The target is an HTH LytTR-type domain-containing protein from Enterococcus. Its site is a surface of strands and adjoining loops, against which a helical minibinder of 93 residues is modelled.

Target sequence: MRIVFKKNTQIKELSITVEKASKDEEVDQLLCYLNDYAQNEKILTIEKEGEIYKLPFVEILWIEVMGDYTSIYTDTTSLRVRKTLQSIEAKLPTNQFVRTSRHTLVNINKIKKIESSFSGTMSAILLNNQMIHVSRKYWQNMKQRILAND

Starting binder: PPSPAQRRAALAELAAVRRVFERRKARMAAAAGSEEDEEDLEDFIYWFFRAREYILELIRQGDFRRAFRAMRVYRDALLRGGDLERDFYDMTQ

Predicted complex (target, then binder):
Amino acid sequence: MRIVFKKNTQIKELSITVEKASKDEEVDQLLCYLNDYAQNEKILTIEKEGEIYKLPFVEILWIEVMGDYTSIYTDTTSLRVRKTLQSIEAKLPTNQFVRTSRHTLVNINKIKKIESSFSGTMSAILLNNQMIHVSRKYWQNMKQRILAND
Amino acid sequence: PPSPAQRRAALAELAAVRRVFERRKARMAAAAGSEEDEEDLEDFIYWFFRAREYILELIRQGDFRRAFRAMRVYRDALLRGGDLERDFYDMTQ
Repeated sequence: MRIVFKKNTQIKELSITVEKASKDEEVDQLLCYLNDYAQNEKILTIEKEGEIYKLPFVEILWIEVMGDYTSIYTDTTSLRVRKTLQSIEAKLPTNQFVRTSRHTLVNINKIKKIESSFSGTMSAILLNNQMIHVSRKYWQNMKQRILAND
Repeated sequence: PPSPAQRRAALAELAAVRRVFERRKARMAAAAGSEEDEEDLEDFIYWFFRAREYILELIRQGDFRRAFRAMRVYRDALLRGGDLERDFYDMTQ
């Protein structure tokens, strides 16, 4: 097996090409492993009260800690867990989720717009029209992440 | 159907609550001397805006009873230095 990294500034996403004379059992097993890897990077897995929840990253709008609990908000529901925001953040892709305050993580792909609020602060408006206050301390990093992601 | 007069009254009260918030924010900012003070200020701002969005949604839905109750709780907390996070949790649990 030969593995080569090729730098290509024209592509923004990781691309994997598997080449062989025919698609045999070795190729099938490798593709299965690569597909499982890609699916795990697209899903947040959370244990709550002995149950396992699987939340696709694309369904998550934002995440908020309040007291000892963290709520994960999607378009249709929320999952409230006794886990720290930091522990959940560690399971999320850093190119898709950004801190907006000590209390919040936001899915960059779910932001409709960012506007100024009164008192010189910023607000992120999500696709479901939820408004998320952006703390002054977090604004510059958030702005850089949003602009770089395009 | 939601009353236009009640909606106007609710928005006016929210504007009054905002003025109390701005005065307290200014005092906290002027008195801030440490990183802990700055973090307390950012938490104060976060929970005020979080509550404001909840109140605005109640007003949009025409739930003026809950909107005025929430504004009363927050005005009182802002005047006496209450815990805005705790008040928000208690209102929305």

All structures and outcomes here are computed, and none has been confirmed by experiment.

At the start, binder helix 2 lies across the site, helix 1 meets target F118 and S119, and helix 4 covers target M66. Each step makes substitutions in the parent, the best binder so far, and is compared with it.

## Step 1

What follows from K to S at position 25, W to N at 47 and R to F at 52?

Prediction: The set is expected to reduce affinity. Binder S25 loses the hydrogen bonds to target S119, and N47 gives up tryptophan's packing against target M66 and H103. Binder F52 still meets target F118, but new contacts from binder E42 apparently cannot offset the losses.

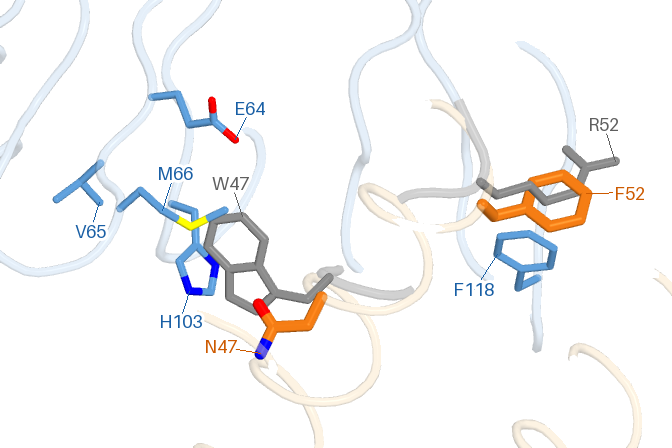
W to N at position 47 and R to F at 52 (old side chains gray, new orange), with target M66, H103 and F118 (blue). Here and below, any dashes link polar atoms that lie close in one sampled model; the text follows the consensus of the predictions, so the two can differ.

## Step 2

What about Y to T at position 46 with F to L at 49?

Prediction: A large drop in affinity is expected. In the parent, Y46 hydrogen-bonds to target E64, and both helix 2 rings rest against target H133. The variant cannot be placed reliably, which suggests that one or both rings help seat the helix.

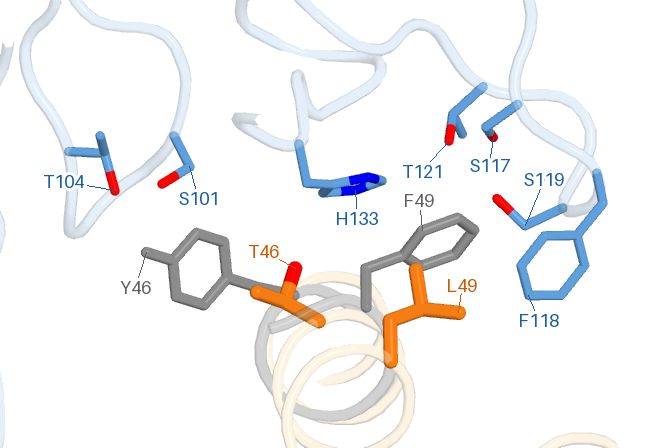
Y to T at position 46 and F to L at 49, with target T104, F118 and H133.

## Step 3

How do K to R at position 25, E to Q at 39 and R to Y at 52 fare?

Prediction: They are expected to enhance affinity, and this design becomes the parent. Binder R25 keeps a hydrogen bond to target S119, while Q39 touches target R102 without the former salt bridge. Binder Y52 may suit the aromatic target F118 better than arginine does, though no substitution is tested alone.

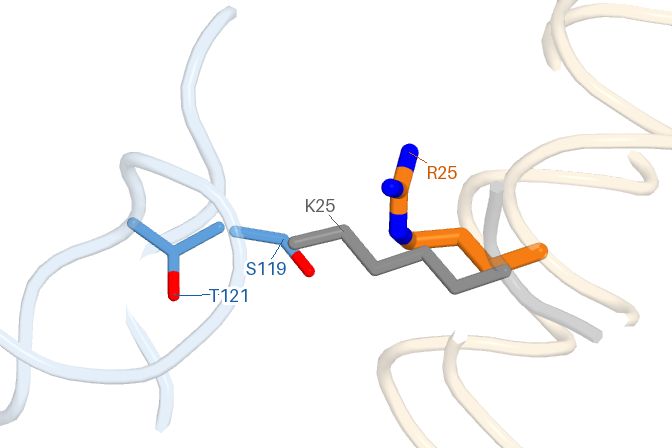
K to R at position 25, with target S119 and T121.

## Step 4

What happens with R to S at position 18, D to L at 43 and Y to I at 89?

Prediction: This combination is expected to reduce affinity sharply. Binder S18 no longer reaches target F118, and I89 loses tyrosine's hydrogen bond to target R80. Nonpolar L43 cannot reproduce aspartate's salt bridge to target R102 or its hydrogen bond to target H103. Any of these losses may contribute.

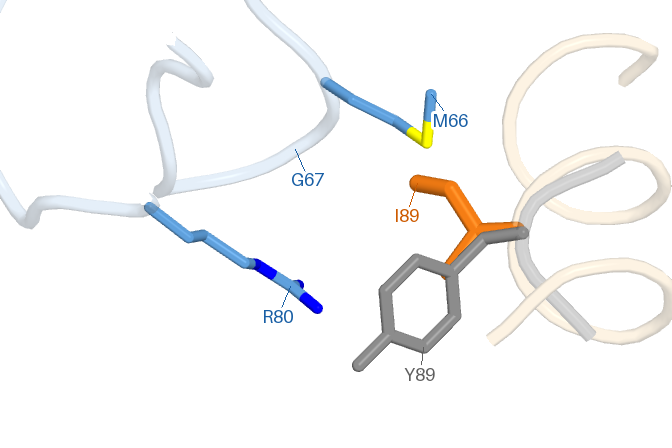
Y to I at position 89, with target M66 and R80.

## Step 5

What is the effect of Y to R at position 46 with F to Y at both 49 and 88?

Prediction: Expected affinity falls steeply, and no dependable bound arrangement emerges. Arginine replaces a ring nestled against target H103, T104 and H133, while the tyrosines add hydroxyls to rings that touch target M131 and M66. Added polarity may suit these spots poorly.

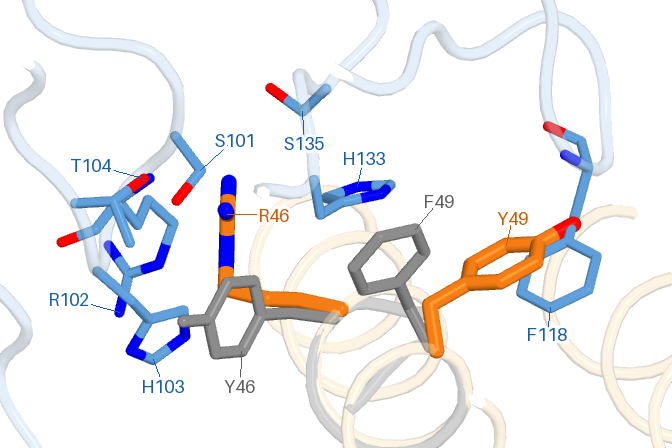
Y to R at position 46 and F to Y at 49, overlaid on the parent's pose, with target H103, F118 and H133.

## Step 6

How does the binder respond to P to R at position 2, F to S at 49 and Y to Q at 52?

Prediction: These substitutions are expected to reduce affinity. Binder S49 loses contact with target S123, M131 and I132, and Q52 only grazes target F118. Position 2 has no lasting target contact either way, so lost aromatic packing is the likelier cause.

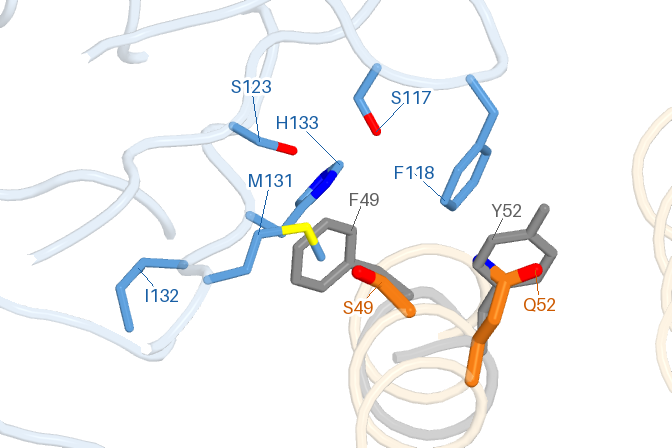
F to S at position 49 and Y to Q at 52, with target F118, M131 and H133.

## Step 7

What comes of E to Y at position 22, D to L at 43 and R to L at 50?

Prediction: Greatly reduced affinity is expected, and the binder's placement becomes uncertain. The parent's E22 hydrogen-bonds to target S119, while its D43 and R50 form salt bridges with target R102 and E64. Leucines cannot pair with those charges, a plausible reason for the drop.

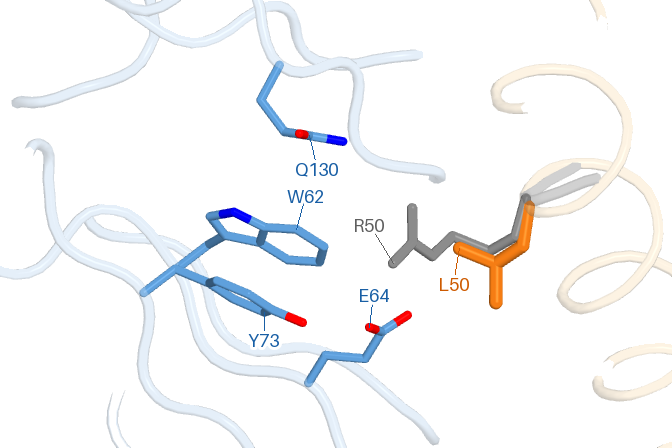
R to L at position 50, overlaid on the parent's pose, with target W62 and E64.

## Step 8

How does E to I at position 22 with F to N at 49 compare with the parent?

Prediction: The pair is expected to reduce affinity. Binder I22 loses the hydrogen bond to target S119, and N49 retains only target H133 among phenylalanine's partners. A small polar side chain seems poorly matched to this largely hydrophobic patch.

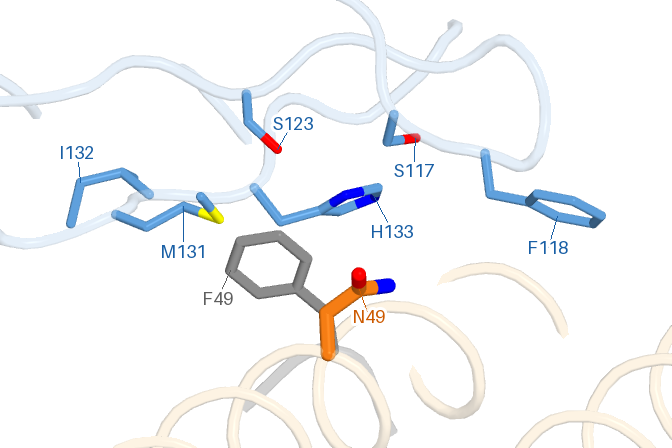
F to N at position 49, with target F118, M131 and H133.

## Step 9

What about R to K at position 18 with F to M at 49?

Prediction: Affinity is expected to stay about the same, and the parent is kept. Binder K18 still lies against target F118, and M49 reaches target F118, S119 and H133. Similar chemistry and added packing elsewhere may balance the lost hydrogen bonds to target S119.

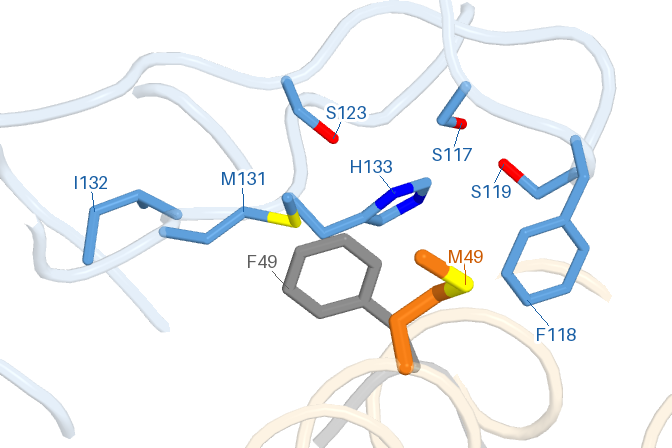
F to M at position 49, with target F118, S119 and H133.

## Step 10

What follows from R to L at position 18, D to S at 43 and W to I at 47?

Prediction: Together they are expected to reduce affinity. Binder L18 maintains contact with target F118, but S43 loses the salt bridge to target R102, and I47 merely brushes target M66. As in step 1, a smaller residue at 47 seems unable to cover tryptophan's surface.

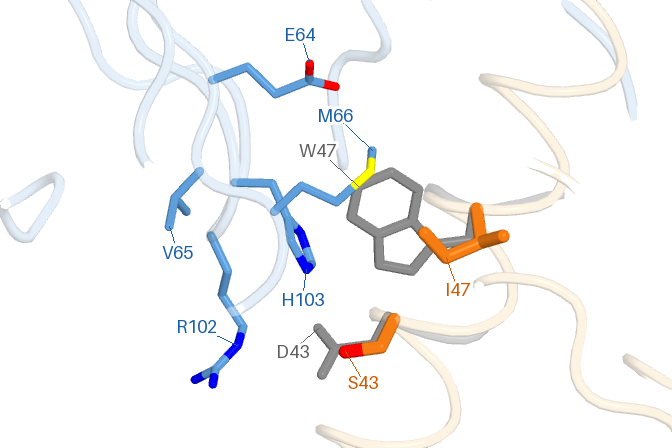
W to I at position 47 and D to S at 43, with target M66, R102 and H103.

## Step 11

How do I to E at position 45 and Y to E at 89 fare?

Prediction: Enhanced affinity is expected, and both are carried forward. Where isoleucine only skims target H133, binder E45 forms a salt bridge with target R136. Binder E89 trades a hydrogen bond to target R80 for a salt bridge and still touches target M66. Complementing either or both positive charges probably helps.

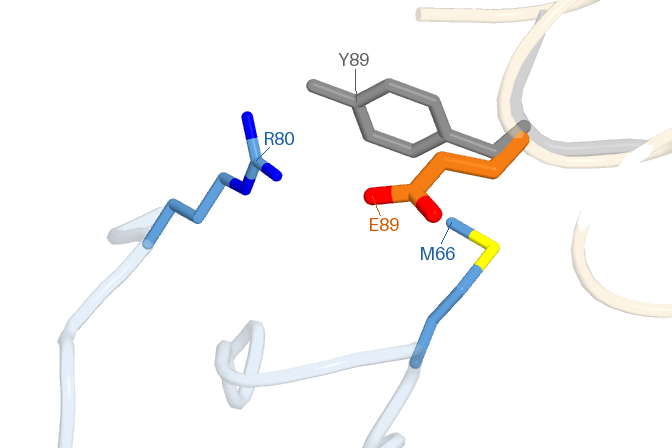
Y to E at position 89, with target M66 and R80.

## Step 12

What happens with F to A at position 49 and E to R at 89?

Prediction: Expected affinity is essentially unchanged, so the parent stays. Binder A49 keeps only target F118 and H133 as partners, and R89 touches target M66 but loses the bridge to target R80. The contacts do not explain this tolerance.

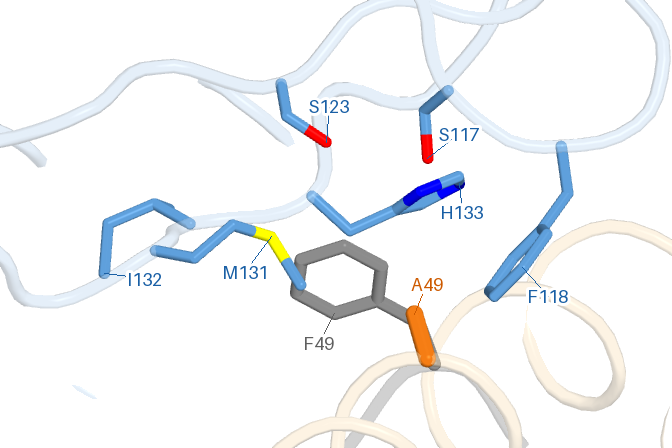
F to A at position 49, with target F118, M131 and H133.

## Step 13

What is the effect of E to A at position 22 with F to G at 88?

Prediction: The pair is expected to reduce affinity greatly. Binder A22 loses the hydrogen bond to target S119, G88 leaves target M66, and E89 loses its bridge to target R80. Glycine may also loosen helix 4.

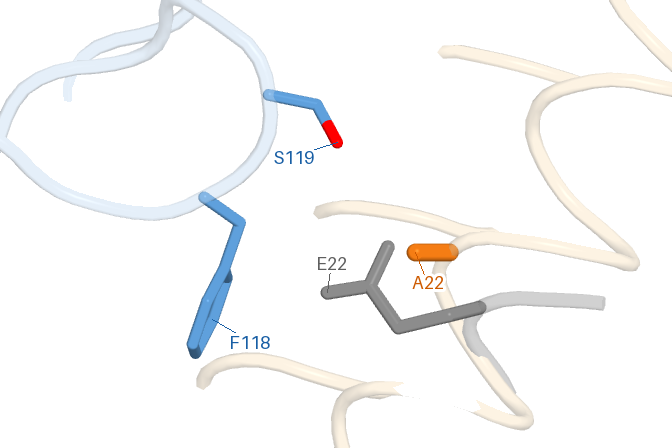
E to A at position 22, with target F118 and S119.

## Step 14

What comes of F to Y at position 48, F to R at 49 and E to V at 53?

Prediction: A severe loss of affinity is expected, with no trustworthy model of the complex. In the parent, these positions together cover target F118 and M131. A long charged side chain at 49 may disrupt that packing, although the other substitutions could contribute.

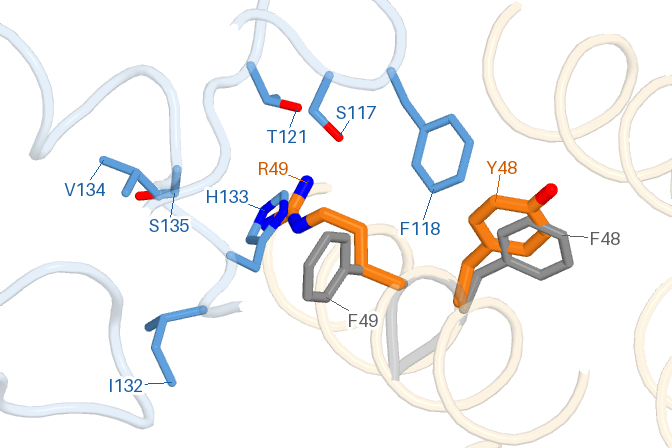
F to R at position 49 and F to Y at 48, overlaid on the parent's pose, with target F118 and H133.

## Step 15

How does the binder respond to R to A at position 7, F to Y at 21 and E to A at 53?

Prediction: The set is expected to enhance affinity and is kept. Position 7 still makes no steady contact, binder Y21 eases away from target F118, and A53 stays against target M131. Binder R50 gains packing against target W62 and E64. Alanine may suit the nonpolar methionine better than glutamate does, but its share is unknown.

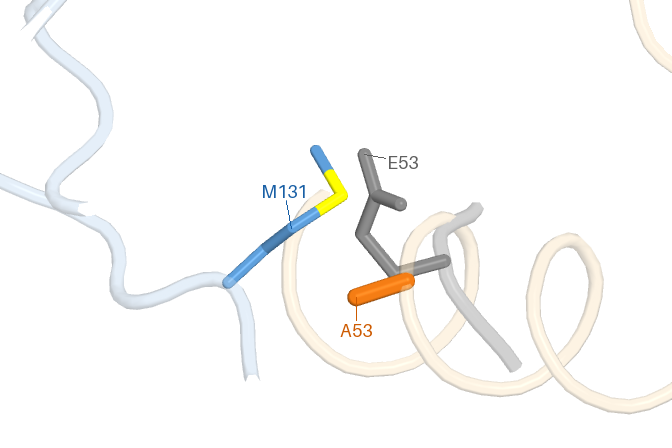
E to A at position 53, with target M131.

## What the predictions favor

The best design comes from step 15 and includes the substitutions of steps 3 and 11. Its interface is confidently modelled, and its expected affinity is far above the starting binder's.

Final binder: PPSPAQARAALAELAAVRRVYERRRARMAAAAGSEEDEQDLEDFEYWFFRAYAYILELIRQGDFRRAFRAMRVYRDALLRGGDLERDFEDMTQ

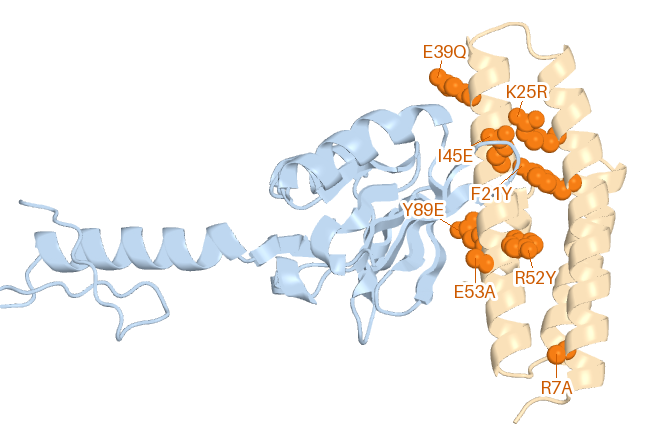
The final complex, with the target pale blue, the binder pale orange and side chains that differ from the start as orange spheres.

Because substitutions come in groups, preferences at single positions are inferences. The predictions favor an aromatic face on helix 2: Y46 against target E64 and H133, W47 against target M66 and H103, and F48 and Y52 against target F118. On helix 4, they favor keeping F88 over target M66. Position 49 appears to prefer nonpolar residues, with F retained and M or A tolerated, whereas every polar replacement accompanies a predicted loss. So does L, though only alongside the removal of Y46.

Around this core, the predictions favor complementary charges: binder D43 with target R102, binder R50 with target E64, and binder E45 with target R136. Binder E89 pairs with target R80 but seems more replaceable. They also favor keeping a hydrogen-bonding residue at 22 for target S119. They disfavor removing the rings at 46, 47 or 88 and neutralizing 43 or 50.